The target was a DUF4258 domain-containing protein from the DPANN group, or possibly one domain of it.

Target sequence: MRKRIKYSLHAEKRMIERGISEEQIKQILEGPDFVKSEGSKRRAEKAIDERKIRIVYIEEENYIKIVTVF

Starting antibody Fv, numbered sequentially along each chain: VH: EVHLVESGGGLVQPGRSLRLSCAASGFTISDNDMHWVRQAPGKGLEWVSDITKIFDAIGYADSVKGRFTVSRDNAKNSLYLQMNSLRGEDTAIYYCAKIGESPGPFGGRGMNVWGQGTTVTVSS VL: DIQMTQSPILLSASVGDRVTITCRASQSVDNYFNWYQQRTNGSPRLLIYAASNLQSGVPSRFSGSGSGTDFTLTINSLQPDDEADYYCQQILVGPWYTFGAGTRLEIK

All structures and binding outcomes described here came from computational prediction, not measurement.

## Design 1: heavy A57V + P105F

Heavy Ala57 in CDR-H2 rested against target Lys3, and heavy Pro105 in CDR-H3 grazed target Glu12 and Ile16. With both substitutions in place, the binder was predicted to outperform the starting design, and both were kept.

Val57 spanned target Arg2, Lys3 and Arg4, while Phe105 lay against target Glu12. Heavy Phe106 traded target Leu9 for Tyr7, Met15 and Glu22. Charged side chains have nonpolar stems, which the larger residues probably covered better, though neither substitution could be credited alone.

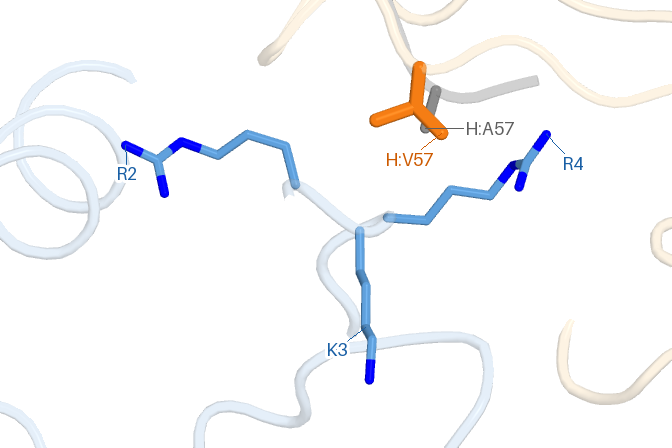
Heavy A57V beside target Arg2, Lys3 and Arg4, with the old side chain gray, the new one orange and target residues blue. Each close-up shows one of several predicted models, with close polar atoms joined by dashes; the text goes by what most predictions agree on, which may be fewer bonds.

## Design 2: heavy G104T + light Y32K

Heavy Gly104 brushed target Ile16. Light Tyr32 in CDR-L1 packed against target Lys6 and hydrogen-bonded to the backbone of target Tyr7. The predicted effect on binding was unfavorable.

Thr104 added little. Lys32 exchanged the tyrosine's contacts for a salt bridge to target Glu12, while heavy Arg109 switched from that glutamate to target Glu22. The new charge may merely have displaced an existing partner.

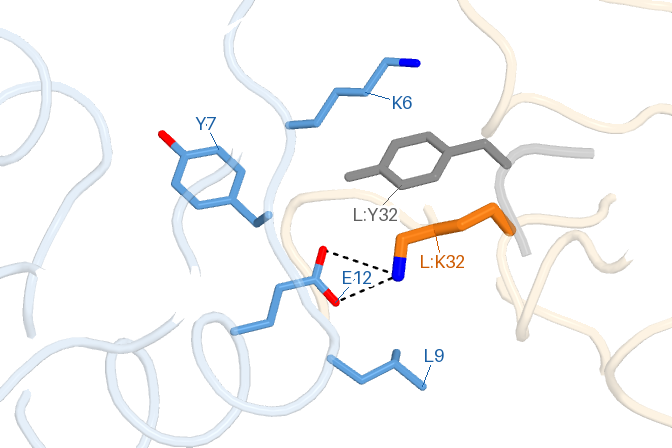
Light Y32K with target Lys6, Tyr7, Leu9 and Glu12.

## Design 3: heavy K53H + G59W + F105R

Heavy Lys53 formed a salt bridge with target Glu22, heavy Gly59 skimmed target Arg4, and heavy Phe105 lay against target Glu12. With these substitutions applied, predicted binding was greatly reduced.

No reliable complex emerged. Histidine is shorter than lysine and mostly uncharged, and tryptophan may have crowded the glycine's site, but the causes could not be separated.

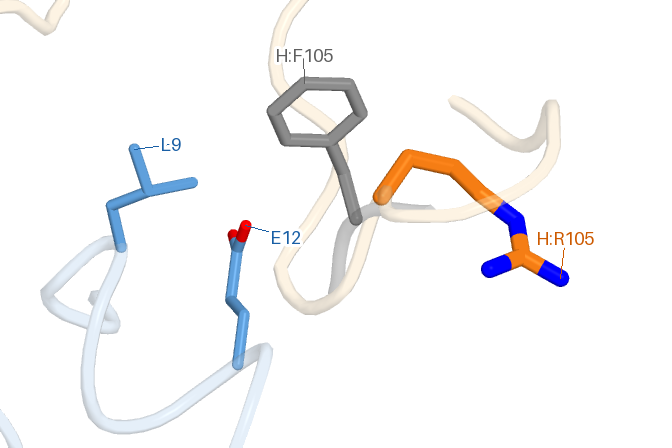
Heavy F105R with target Leu9 and Glu12.

## Design 4: heavy F55L + F105W + light Y97R

Heavy Phe55 nestled among target Ile5, Lys26, Leu29 and Glu30. Heavy Phe105 contacted target Glu12, and light Tyr97 in CDR-L3 grazed target Arg4 and Lys6. This variant's modelled engagement with the target faded sharply.

Its placement was uncertain. Leucine may have underfilled the Phe55 site, and Arg97 would have brought positive charge near two basic target residues.

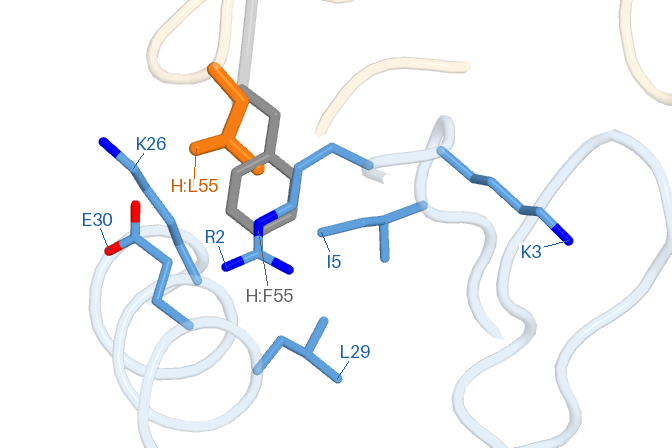
Heavy F55L, superimposed on the earlier complex, with target Ile5, Lys26, Leu29 and Glu30.

## Design 5: heavy G104L

Heavy Gly104 had only a glancing contact with target Ile16. Predicted engagement of the target persisted essentially unchanged, and the substitution was not kept.

Leu104 merely brushed target Glu12. Hydrophobic bulk probably offered little where it was not buried against the target.

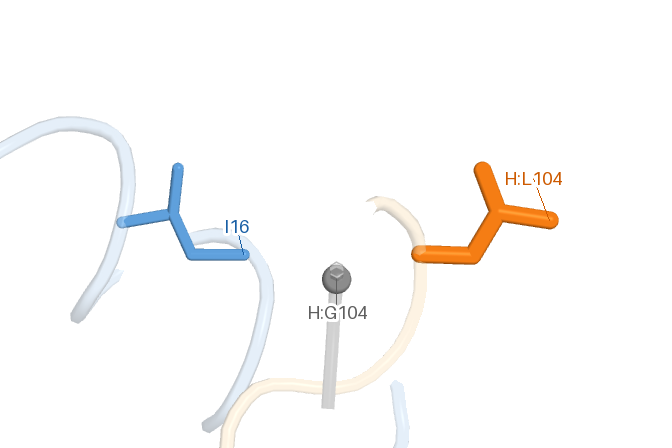
Heavy G104L near target Ile16.

## Design 6: heavy R109P

Heavy Arg109 in CDR-H3 formed a salt bridge with target Glu12. The R109P variant was predicted to lose much of its affinity.

It could not be placed reliably on the target. Proline removes the charge and constrains the backbone, and either change could have upset this loop.

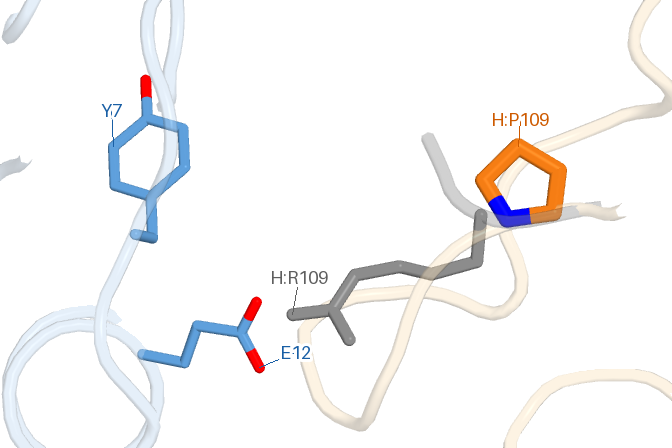
Heavy R109P with target Tyr7 and Glu12.

## Design 7: heavy D50L + I58Y + F105S

Heavy Asp50 formed a salt bridge with target Arg4, which heavy Ile58 barely reached, and heavy Phe105 rested on target Glu12. With all three replaced, the binder was predicted to fall far short of the best design so far.

It docked differently: Leu50 and Tyr58 made no lasting contact, and Ser105 formed a backbone-to-backbone hydrogen bond with target Tyr7. Losing both a charge pair and aromatic packing may have unmoored the original arrangement.

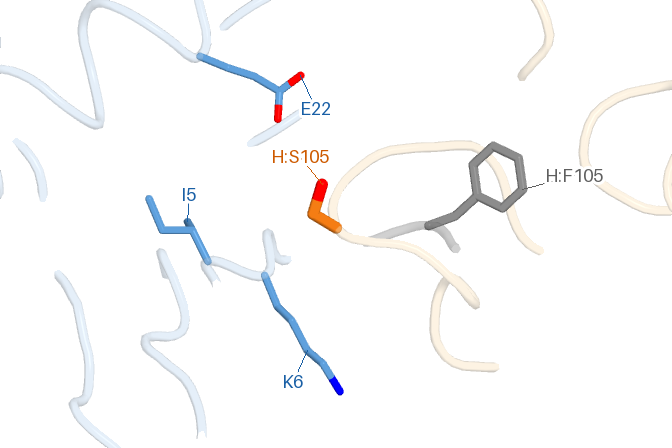
Heavy F105S, with the two binder models superimposed, near target Ile5, Lys6 and Glu22.

## Design 8: light Y97F

Light Tyr97 made faint contact with target Arg4 and Lys6. Removing its hydroxyl had an unfavorable effect on computed binding.

Phe97 grazed only target Arg4. The hydroxyl may have suited these polar neighbors, but such faint contacts did not clearly explain the decline.

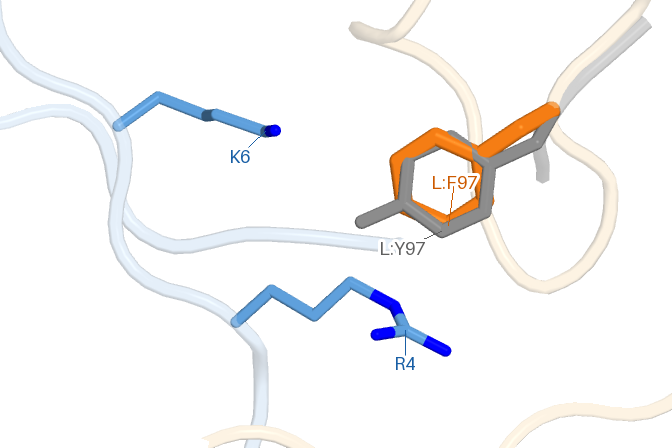
Light Y97F with target Arg4 and Lys6.

## Design 9: heavy G104L + G107S + light Y32F

Heavy Gly104 brushed target Ile16, and heavy Gly107 skimmed target Tyr7 and Glu22. Light Tyr32 contacted target Lys6 and hydrogen-bonded to the target's Tyr7 backbone. With these substitutions applied, predicted binding was enhanced, and all three were carried forward.

Ser107 packed against target Tyr7, which heavy Phe106 released, and hydrogen-bonded to target Glu12. Phe32 retained the packing but lost the hydrogen bond, and Leu104 remained peripheral. Since G104L alone had been neutral, the gain plausibly involved Ser107, Phe32 or both.

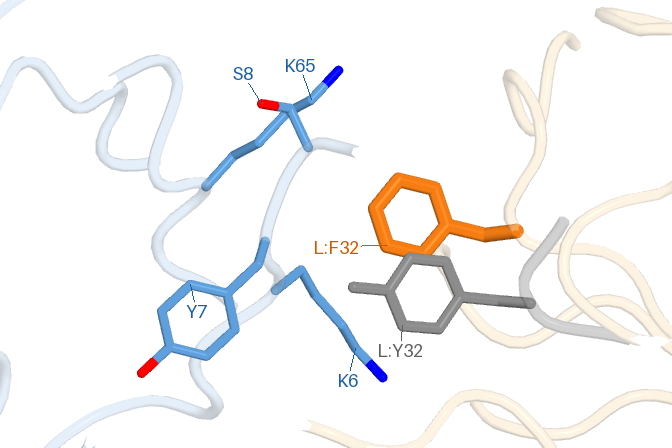
Light Y32F with target Lys6, Tyr7, Ser8 and Lys65.

## Design 10: light F32H

Light Phe32 lay against target Lys6. The histidine variant's modelled engagement with the target faded.

His32 kept that contact, so the contacts alone gave no explanation. A smaller, more polar ring may have covered the lysine's hydrocarbon stem less well.

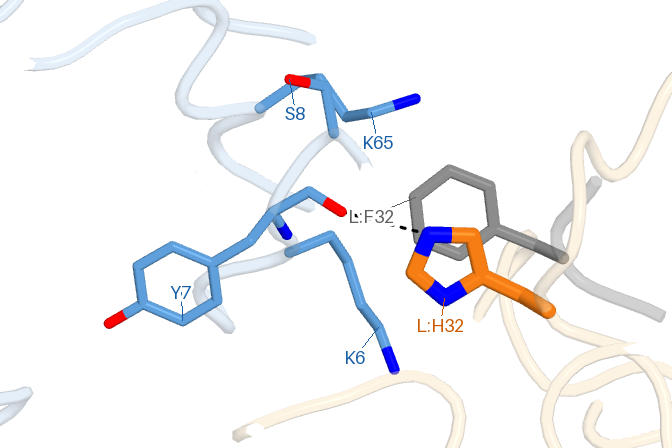
Light F32H with target Lys6, Tyr7, Ser8 and Lys65.

## Design 11: heavy D50E + F55E + V57D

Heavy Asp50 paired with target Arg4. Heavy Phe55 touched target Arg2, Ile5, Lys26, Leu29 and Glu30, and heavy Val57 covered target Lys3 and Arg4. Predicted engagement of the target waned steeply.

No dependable binding arrangement was found. Although this target region is rich in basic residues, the acids probably could not replace nonpolar packing, and Glu55 risked repelling target Glu30.

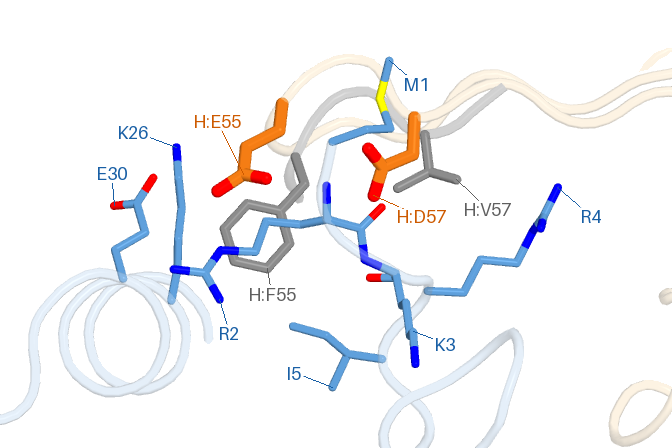
Heavy F55E + V57D, superimposed on the earlier complex, with target Arg2, Lys3, Arg4, Ile5, Lys26 and Glu30.

## Design 12: light F32Y + L92I

Light Phe32 and light Leu92 both packed against target Lys6, with Leu92 also reaching target Tyr63. The variant was predicted to lose affinity.

Tyr32 regained its hydrogen bond to the target's Tyr7 backbone, but Ile92 made only glancing contacts. Heavy Ser107 gained backbone hydrogen bonds, whereas heavy Arg109 lost its bonds to target Tyr7 and Glu12, and light Tyr97 its hydrogen bond to target Lys6. The losses apparently outweighed the gains.

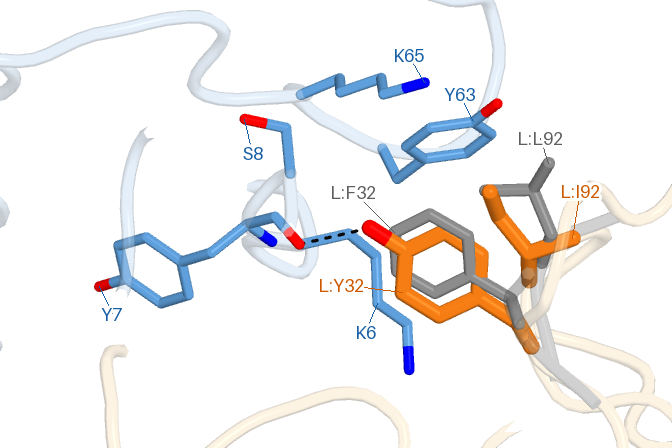
Light F32Y + L92I with target Lys6, Tyr7, Ser8, Tyr63 and Lys65.

## Design 13: heavy V57A + light F32Y + L92I

Heavy Val57 covered target Lys3 and Arg4, light Phe32 met target Lys6, and light Leu92 touched target Lys6 and Tyr63. With these substitutions in place, the binder was predicted to underperform the best design so far.

Ala57 retained only target Arg4, and Ile92 only target Lys6. Tyr32 shifted to target Leu9, hydrogen-bonding to its backbone and that of target Tyr7, while heavy Ser107 and Arg109 lost contacts with that target tyrosine. The added hydrogen bonds seemingly did not repay these losses.

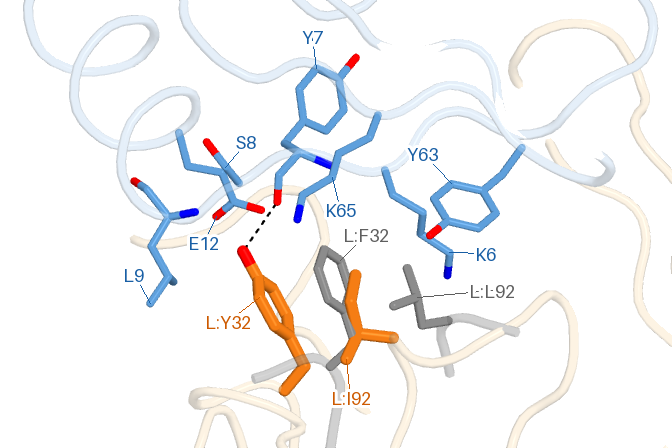
Light F32Y + L92I with target Lys6, Tyr7, Leu9, Glu12 and Tyr63.

## Design 14: heavy R109N + light F32Y

Heavy Arg109 hydrogen-bonded to the target's Tyr7 backbone and paired with target Glu12, while light Phe32 rested on target Lys6. The expected effect on binding was unfavorable.

Short, neutral Asn109 made no lasting contact. Tyr32 bonded to the target's Tyr7 backbone, but light Tyr97 lost its hydrogen bond to target Lys6. As with R109P, losing the arginine's reach and charge was a plausible cause, though here it was not isolated.

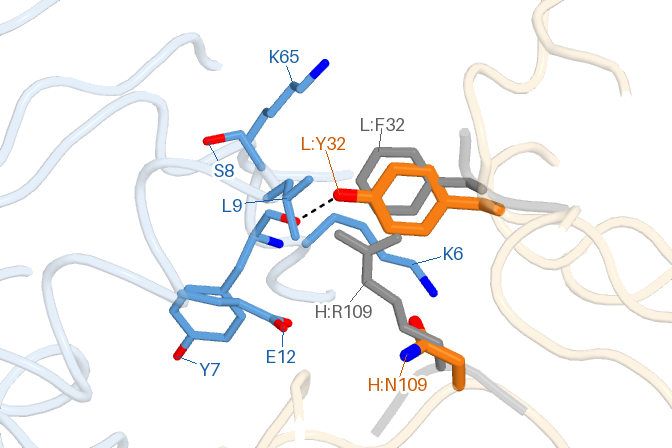
Light F32Y + heavy R109N with target Lys6, Tyr7, Leu9 and Glu12.

## Design 15: heavy V57S + F105Y + light N31E

Heavy Val57 packed against target Lys3 and Arg4, heavy Phe105 against target Leu9 and Glu12, and light Asn31 against target Leu9. With these substitutions applied, computed binding was reduced.

Ser57 and Glu31 scarcely touched the target, Tyr105 exchanged target Leu9 for Ile16, and heavy Phe55 lost target Leu29. The more polar side chains probably left the target's nonpolar surfaces less well covered.

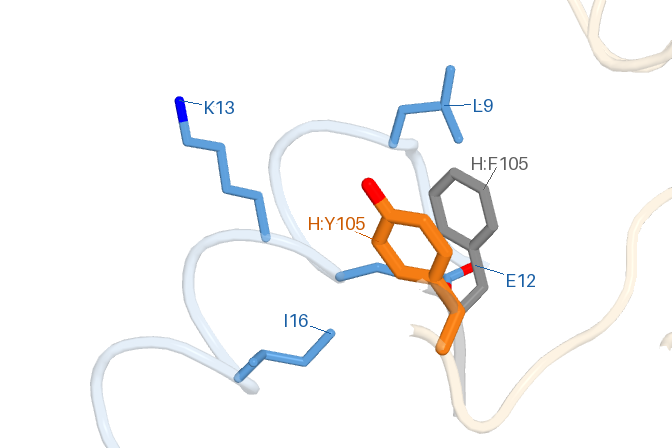
Heavy F105Y with target Leu9, Glu12, Lys13 and Ile16.

## Design 16: heavy G108R

Heavy Gly108 in CDR-H3 had no persistent contact with the target. The G108R variant's modelled engagement intensified, and the substitution was kept.

Arg108 packed against target Leu9 and took over from heavy Arg109 both the Tyr7 backbone hydrogen bond and the Glu12 salt bridge on the target. Arg109 instead paired with target Glu22. Heavy Phe106 and Ser107 gained contacts around target Tyr7, though light Asp30 lost its salt bridge to target Lys65. The arginine probably helped by supplying packing and charge together while freeing its neighbor for another partner.

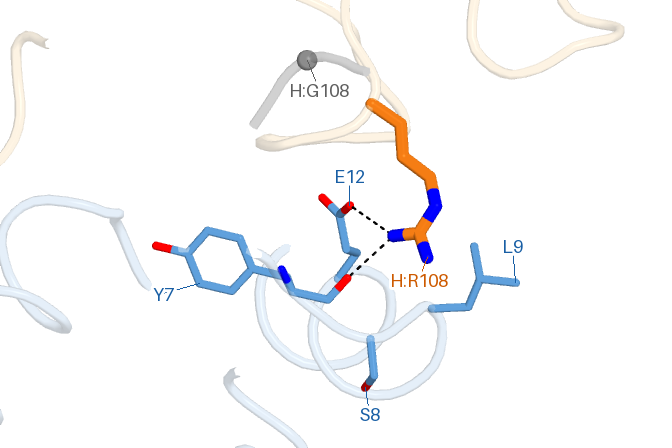
Heavy G108R with target Tyr7, Ser8, Leu9 and Glu12.

## Design 17: light L92V

Light Leu92 now only grazed target Lys6 and Tyr63. The L92V variant was predicted to keep about the same affinity and was not carried forward.

Val92 brushed target Lys6, and heavy Ser107 lost its packing on target Tyr7. Position 92 apparently contributed little by this stage.

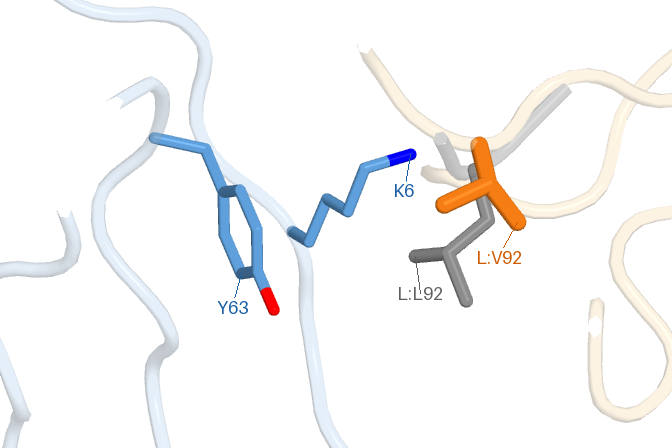
Light L92V with target Lys6 and Tyr63.

## What the predictions favored

Design 16 was the best overall, with a confidently modelled interface and far better predicted binding than the starting design. It carried heavy A57V + G104L + P105F + G107S + G108R and light Y32F.

Final sequence: VH: EVHLVESGGGLVQPGRSLRLSCAASGFTISDNDMHWVRQAPGKGLEWVSDITKIFDVIGYADSVKGRFTVSRDNAKNSLYLQMNSLRGEDTAIYYCAKIGESPLFFSRRGMNVWGQGTTVTVSS VL: DIQMTQSPILLSASVGDRVTITCRASQSVDNFFNWYQQRTNGSPRLLIYAASNLQSGVPSRFSGSGSGTDFTLTINSLQPDDEADYYCQQILVGPWYTFGAGTRLEIK

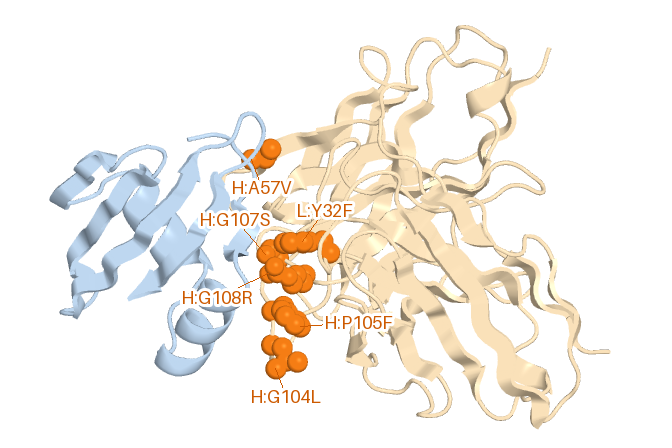
The whole final complex, with the target pale blue, the binder pale orange and side chains that differ from the start as orange spheres.

In CDR-H2, the predictions favored nonpolar packing flanked by charge pairs. Heavy Phe55 filled the site around target Ile5, Lys26, Leu29 and Glu30, and heavy Val57 covered target Arg2 through Arg4. Heavy Asp50 paired with target Arg4, and heavy Lys53 with target Glu22. These preferences rested on contacts and combined substitutions.

In CDR-H3, they favored aromatic rings at heavy 105 and 106 against target Leu9, Met15 and Ile16, and a small hydrogen-bonding residue at heavy 107 beside target Tyr7 and Glu12. Long, positive side chains at heavy 108 and 109 reached target Glu12 and Glu22, with single substitutions supporting both arginines.

In the light chain, they favored phenylalanine at 32 against target Lys6 and tyrosine at 97. Light Ile91 supplied a backbone hydrogen bond to target Lys6, and light Trp96 packed against target Arg4 and Asn62. Heavy 104 tolerated leucine and light 92 valine, without predicted benefit.

The predictions argued against proline at heavy 109, histidine at light 32, combinations that replaced nonpolar packing with polar or acidic groups, and new bonds that came at the expense of existing contacts.